Scientist: The target is the biotin carboxyl carrier protein subunit of bacterial acetyl-CoA carboxylase.

Target sequence: MQRYAIEIDGKRYVVEVEEAGEGRYQVVVDGQAFAVRMAPPLSIPRPAEGIQTPPPDVGAVESGGAQSERRAQTELRAPMPGVVLSIGVRPGDRVQTAQQLLVLEAMKMKNPISSIGDGVVSEILVQEGQSVAYDDVLLKFEEA

Starting minibinder sequence: SNYRFEEEGVDLKMPYFQMMNMMIILNVIAKRDGLSRDKVIDALQAFARYIGQELTKEDLKEIMEEPPIVVHN

Here is the predicted structure of the unmutated complex.
């Protein structure tokens, strides 16, 4: 849930926004609740930041030791629909967590897309100027 | 026009998601309190600047011509 204080021409609004999944939101303005839906094609992605516990309910599958290790990333998927503006990596490049990999244009804004883990780029499935939809695979990584 | 914004939360979202949230919020306020479309566009432009983006009113009009946000209750 995110909270905003907004002032428009001297009038102040306190607003809370909560994503309810599948393009649905609950908005509370000064204590009054509203249900909101986004119509296609502005459907909002179902990202991990959607204020919920991880949806996978299967237990962690660990082999090779007692240590918990984060699963290495295998793919980078588009978190929003947009157009590829730039690609900052090449096949064979080693990348680090939080390293910017490419930029998507969405809503006429630049949205840097960063790596969520360490890895080596194996394949680039898109090119600059290409339109992508939510959840399209953009890059693949080598399994390490 | 006089616009101010404060946000509370640990999640710094990408510009796309911040603009989406603000579009949703302003459409709700407009429905409840009767903000004009021009005022909504002005407020979105001010918010874009607040998050470090430079968008023209023409850009915002184009963004807002996409399928509408439906507000219930």
């Amino acid at each position: 849930m995110q909270r905003y204080a907004i002032e428009i021409d001297g009038k102040r609004y306190v607003v809370e926004v909560e994503e309810a999944g599948e393009g649905r939101y609950q908005v509370v303005v000064d204590g009054q609740a509203f249900a909101v839906r986004m119509a296609p094609p502005l459907s909002i992605p179902r990202p991990a930041e959607g204020i919920q516990t991880p949806p996978p309910d299967v237990g962690a599958v660990e082999s090779g030791g007692a240590q918990s290790e984060r699963r290495a990333q295998t793919e980078l998927r588009a978190p929003m629909p947009g157009v590829v503006l730039s690609i900052g990596v090449r096949p064979g490049d080693r990348v680090q967590t939080a390293q910017q990999l490419l930029v998507l244009e969405a809503m006429k804004m630049k949205n840097p897309i960063s790596s969520i883990g360490d890895g080596v780029v194996s394949e680039i499935l898109v090119q600059e100027g290409q339109s992508v939809a939510y959840d399209d695979v953009l890059l693949k990584f080598e399994e390490a | 026009s006089n616009y101010r914004f404060e946000e509370e939360g640990v999640d710094l979202k990408m510009p796309y998601f911040q603009m989406m949230n603000m579009m949703i919020i302003l459409n709700v306020i407009a429905k409840r309190d009767g903000l004009s479309r021009d005022k909504v566009i002005d407020a979105l432009q001010a918010f874009a600047r607040y998050i470090g983006q430079e968008l023209t009113k023409e850009d915002l009009k184009e963004i807002m011509e996409e399928p509408p946000i439906v507000v219930h209750n």

Colleague: All structures and binding outcomes here are predicted by computation rather than measured.

Scientist: What does E8D/P15V do to the binder?

Colleague: Predicted affinity is essentially unchanged, so the starting design remains the parent. In the first strand, D8 keeps the backbone hydrogen bonding to target R3 but loses the salt bridge that the longer glutamate makes. In the first helix, V15 rests against target M109, as the proline does.

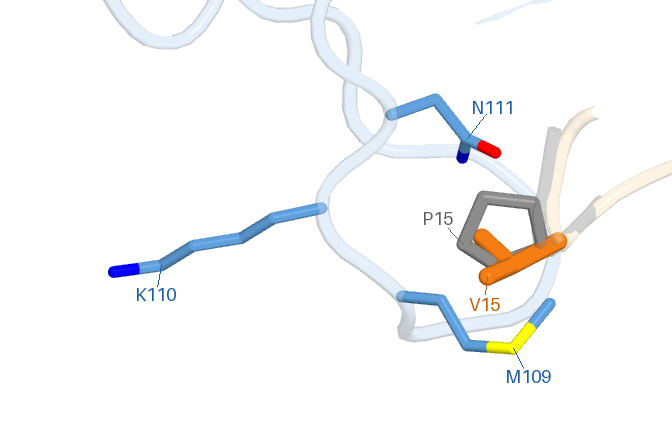
P15V beside target M109, K110 and N111, with the old side chain gray, the new one orange and target residues blue. These views use one predicted model apiece and draw its polar contacts as dashes; the discussion ignores those that don't recur across predictions.

Scientist: And V70I, in the binder's second strand?

Colleague: The calculation has no preference, and the parent stays. Either residue pairs with target R37 through backbone hydrogen bonds, which an extra side-chain carbon need not disturb.

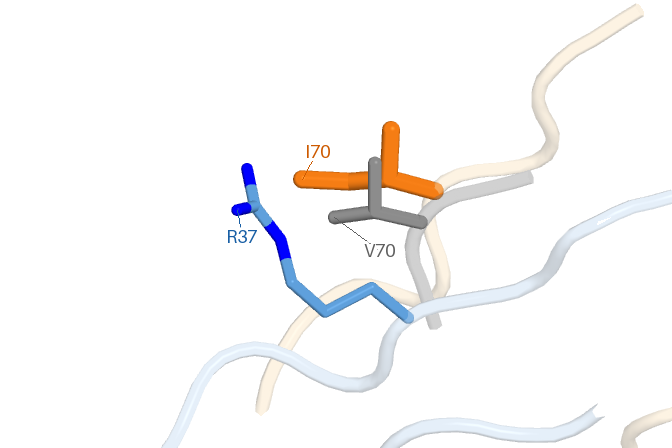
V70I beside target R37.

Scientist: How does I24K fare, in the first helix?

Colleague: It is expected to be a far weaker binder and is dropped. The parent's I24 sits against target Y25, V36 and M38, a largely nonpolar patch. The mutant has no reliable bound arrangement, so its contacts are unknown, but burying a charge there would probably be costly.

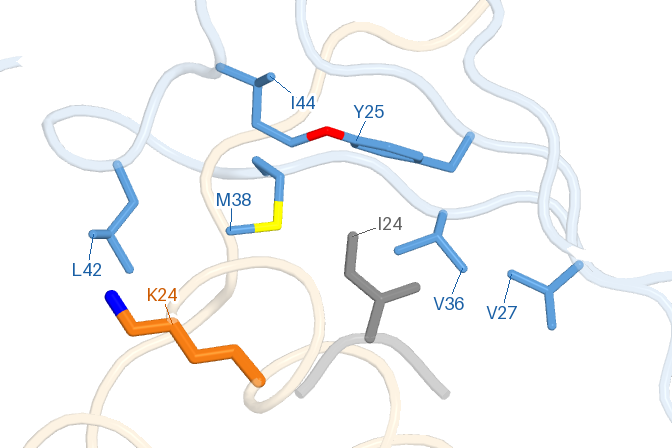
I24K laid onto the parent's pose, with target Y25, V27, V36, M38, L42 and I44.

Scientist: What about E8S?

Colleague: It is computed to be neutral and is not kept. Like aspartate, serine gives up the salt bridge to target R3 while preserving the backbone pairing. That suggests the main chain does the useful work at this position.

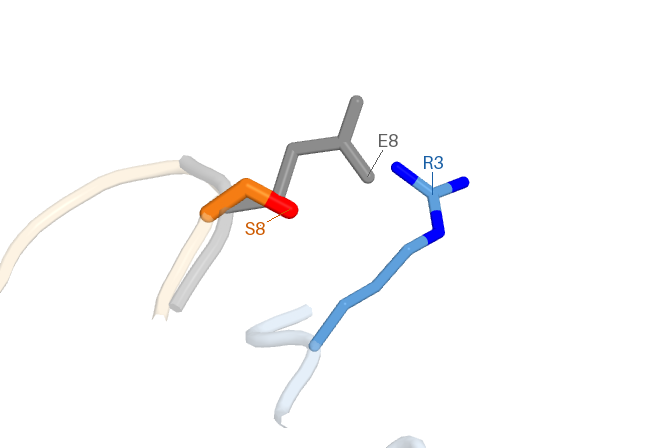
E8S beside target R3.

Scientist: Does L55Q, in a binder loop, make a difference?

Colleague: Little change in affinity is expected, and the parent stands. L55 touches target K108 and M109, whereas glutamine retains only M109. Binder E62 also stops packing against target K108. This part of the interface seems to tolerate a polar side chain and somewhat looser packing.

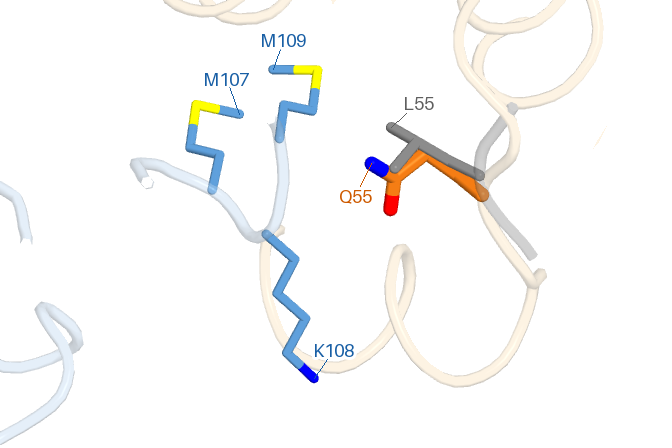
L55Q with target M107, K108 and M109.

Scientist: What happens with R4H in the first strand?

Colleague: It is neither favored nor disfavored by the calculation, so R4 stays. Histidine lies against target E7 and hydrogen-bonds to it backbone to backbone, just as arginine does. A full positive charge appears unnecessary for this stretch of strand pairing.

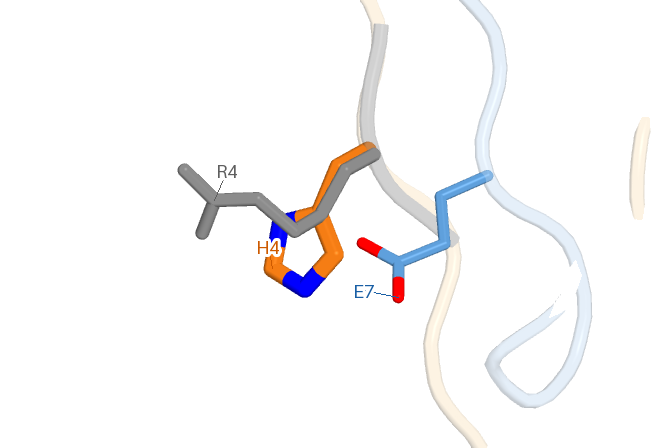
R4H beside target E7.

Scientist: And I25R, in the first helix?

Colleague: That swap is expected to reduce affinity sharply and is discarded. I25 nestles against Y4, V15 and V17 on the target's strands, and with arginine the prediction finds no dependable way to dock. As with I24K, the likely trouble is a long, charged side chain forced onto a hydrophobic surface, away from water.

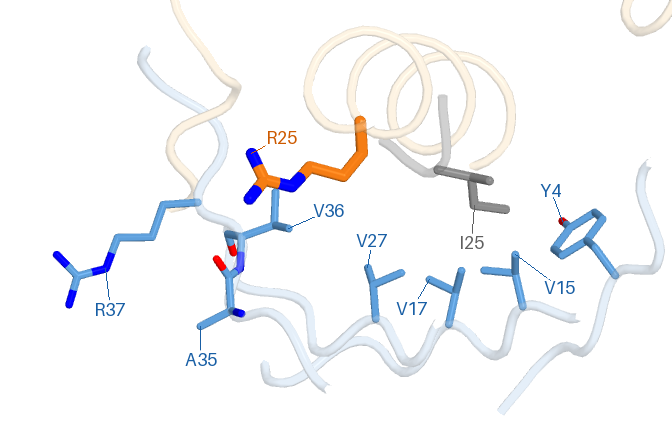
I25R laid onto the parent's pose, with target Y4, V15, V17, V27, A35, V36 and R37.

Scientist: How about Q53R, in a loop?

Colleague: The mutant is expected to bind about as well as the parent, which is retained. Both side chains lean on target M109. Arginine can offer its hydrocarbon stretch to the methionine, and its charged tip presumably remains in water.

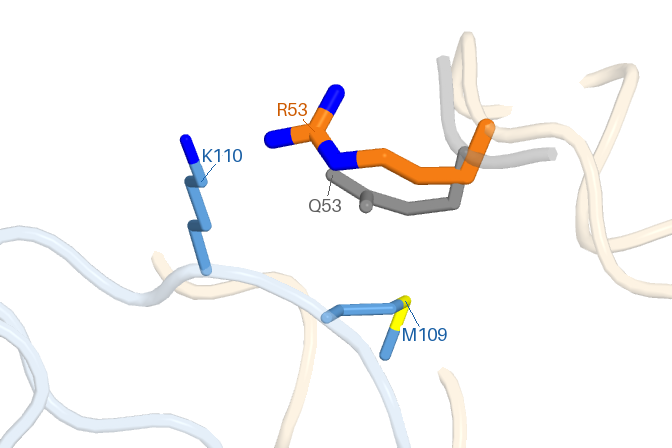
Q53R with target M109 and K110.

Scientist: What comes of F5M/N73S, near opposite ends of the binder?

Colleague: The pair is computed to be strongly unfavorable and is set aside. F5, in the first strand, packs against target I6, while methionine finds no consistent partner. The terminal N73 only grazes target Q32, A33 and F34, and serine has no lasting contact either. Nearby packing shifts too, with binder L35 replacing K39 against target I8. Losing the aromatic ring is the more plausible cause, but the swaps come together, so that remains an inference.

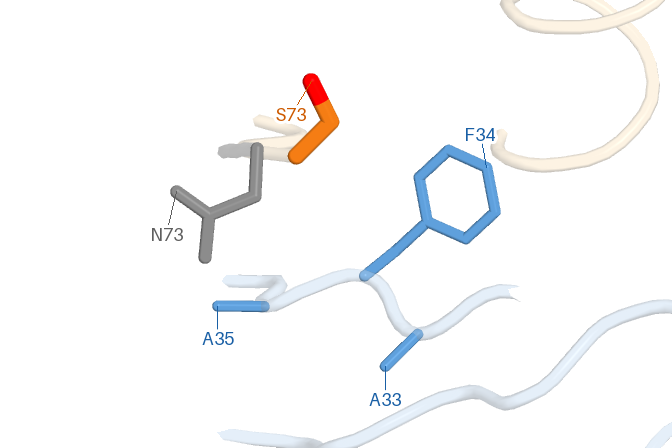
N73S with target A33, F34 and A35.

Scientist: What does P67Y do, in the loop before the second strand?

Colleague: It is expected to enhance affinity, and this mutant becomes the parent. Proline lies along target A39, P40 and P41. Tyrosine instead reaches target M38 and M107, and binder I63 gains contact with target K108. Aromatic rings pack well against methionine, so the gain may come from bridging these separate stretches of the target.

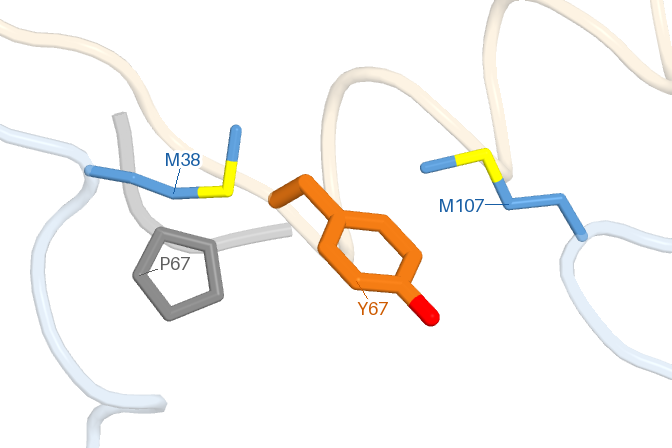
P67Y with target M38 and M107, the old binder laid onto the new pose.

Scientist: On that background, what about M14H/I24M?

Colleague: The calculation favors it, and both swaps join Y67 in the new parent. Just before the first helix, M14 packs against target P79, M80 and I113. Histidine keeps M80 and adds a hydrogen bond to the backbone of target P112. M24 holds on to target Y25 and V36 but lets go of M38, and unlike lysine it keeps that site nonpolar.

Elsewhere, binder V10 and L12 engage target Q2, and binder F17 meets target P54, while the salt bridge from binder E6 to target R12 disappears. The histidine's hydrogen bond may help, but neither swap can be credited alone.

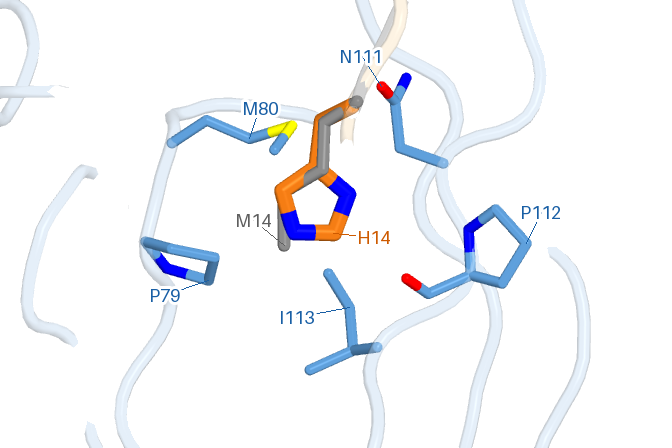
M14H with target P79, M80, N111, P112 and I113.

Scientist: And N21Q, in the first helix?

Colleague: It is expected to be a weaker binder, so N21 stays. Asparagine packs against target Y4 and hydrogen-bonds to it. Glutamine does both and also reaches target Q2 and V17, although binder L12 loses touch with that Q2. The contacts do not readily explain the decline. The longer side chain may simply fit less comfortably.

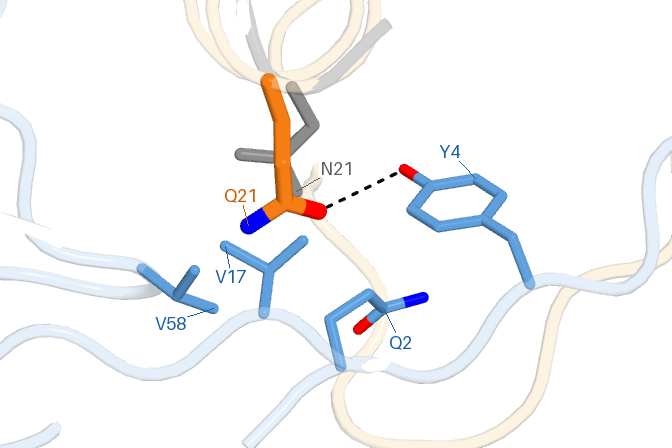
N21Q with target Q2, Y4, V17 and V58.

Scientist: How does P68L compare, just before the second strand?

Colleague: It is computed to be about even with the parent and is not adopted. Leucine preserves the backbone hydrogen bond to target A39 but loses proline's packing against target L42. Binder M23 and M24 pick up target M38, so small gains and losses may cancel.

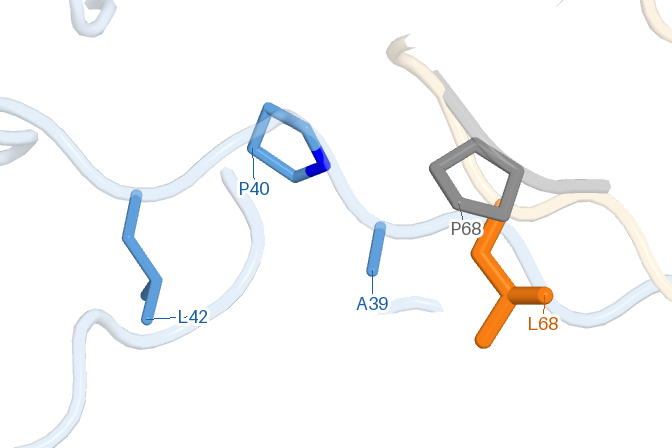
P68L with target A39, P40 and L42.

Scientist: What about E6K/R32K, in the first strand and first helix?

Colleague: No appreciable change in affinity is expected, and the parent carries on. Despite the charge reversal, K6 keeps its backbone pairing with target A5. R32 makes a salt bridge to target D30, hydrogen-bonds to the backbone of target V29 and lies against target F34, though it is also near the like charge of target K11. Lysine loses those polar interactions, including the possible repulsion, and packs against V29 and F34.

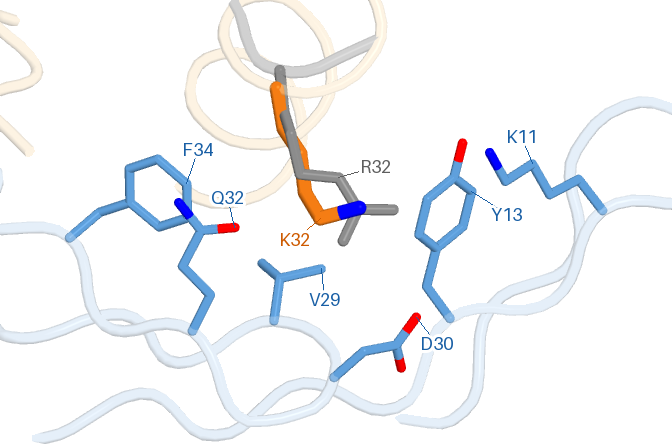
R32K with target K11, Y13, V29, D30, Q32 and F34.

Scientist: And F17W/I69A, in the first helix and second strand?

Colleague: This mutant is disfavored by the calculation and goes no further. F17 packs against target P54 and M80, and tryptophan trades that for a hydrogen bond to the backbone of target P79. Binder H14 also loses its bond to target P112. A69 still touches target M38, with less side chain to offer. The bulkier ring may unsettle its neighbors, or alanine may leave a gap, and this pair cannot distinguish the two.

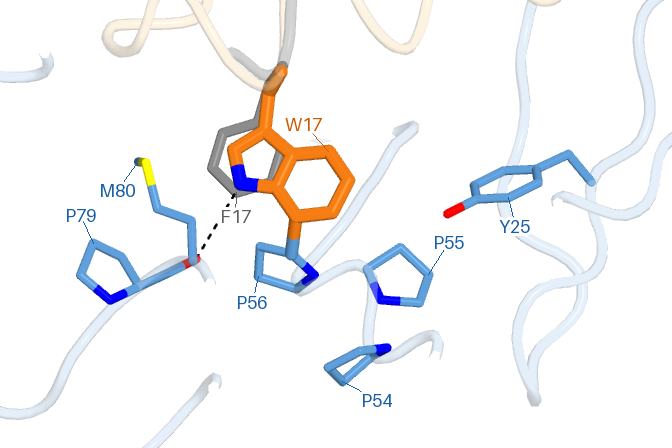
F17W with target Y25, P54, P55, P56, P79 and M80.

Scientist: What does K13R do, in the loop before the first helix?

Colleague: It is computed to be neutral, leaving the parent in place. Lysine touches target A60, while arginine settles on no particular target residue. That contact seems to contribute little.

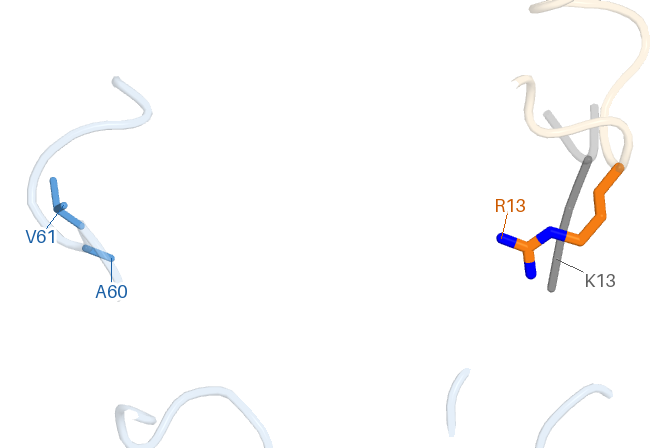
K13R with target A60 and V61.

Scientist: What about R32A?

Colleague: Alanine is expected to reduce affinity and is not kept. It still touches target F34 but loses the salt bridge to target D30 and the hydrogen bond to target V29. Lysine also lacks those bonds and is tolerated, at least alongside E6K, so their loss is probably not the whole explanation. A long side chain covering this patch, perhaps helped by a positive charge, fits both results.

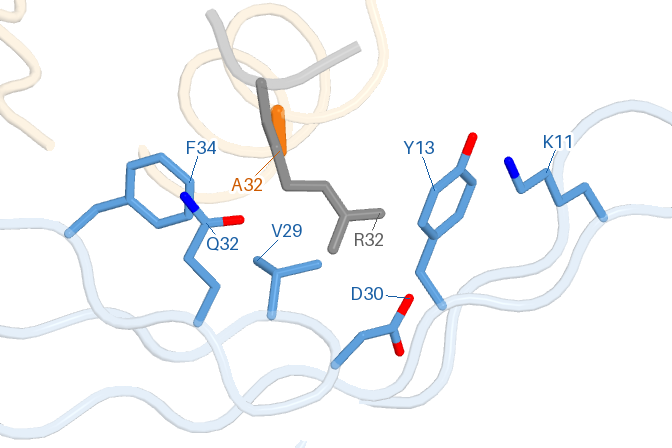
R32A with target K11, Y13, V29, D30, Q32 and F34.

Scientist: And Y3A, in the first strand?

Colleague: It is computed to be unfavorable, so the parent stays. Tyrosine packs against target I8, whereas alanine only brushes target E7 and I8. Binder K39 loses its contact with that isoleucine too. The ring probably supports a small packing cluster there that a methyl group cannot sustain.

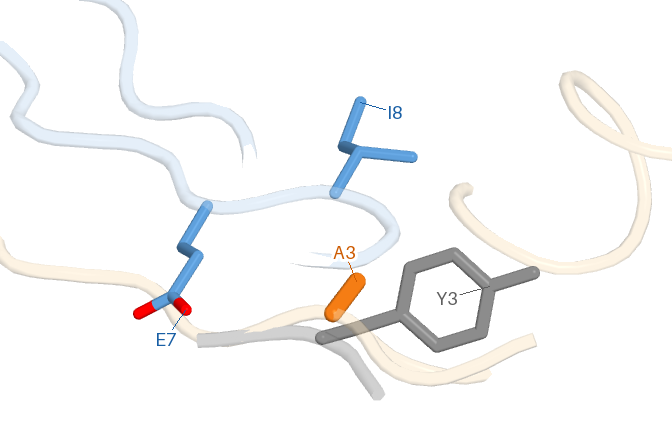
Y3A with target E7 and I8.

Scientist: Which design comes out best overall?

Colleague: The one carrying M14H/I24M/P67Y. It is expected to be a far stronger binder than the starting design, and its interface is predicted with confidence.

Final sequence: SNYRFEEEGVDLKHPYFQMMNMMMILNVIAKRDGLSRDKVIDALQAFARYIGQELTKEDLKEIMEEYPIVVHN

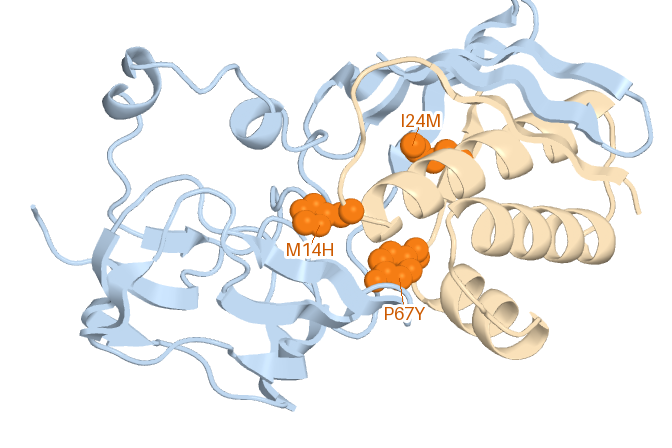
The final complex, with the target pale blue, the binder pale orange and side chains that differ from the start shown as orange spheres.

Scientist: So what does this target want from a binder?

Colleague: The predictions favor a hydrophobic helix face flanked by strands that pair with the target's own. Binder positions 24 and 25 need nonpolar side chains, such as methionine or isoleucine at 24, against target Y25 and V36, and isoleucine at 25, against target Y4, V15 and V17. Along that helix, the calculation prefers asparagine to glutamine at 21 and a long, basic residue to alanine at 32.

Aromatic rings are favored at binder position 3, against target I8, and at 67, near target M107. F5, F17 and I69 look worth keeping, as does H14 for its bond to target P112, although the evidence for each comes from paired swaps. Binder positions 4, 6, 8, 68 and 70 bond through the backbone and tolerate the substitutions tried, as do 13, 15, 53 and 55.

For predicted affinity, the main things to avoid are a positive charge at 24 or 25, trimming 3 or 32 to alanine, and assuming that extra contacts mean a better fit.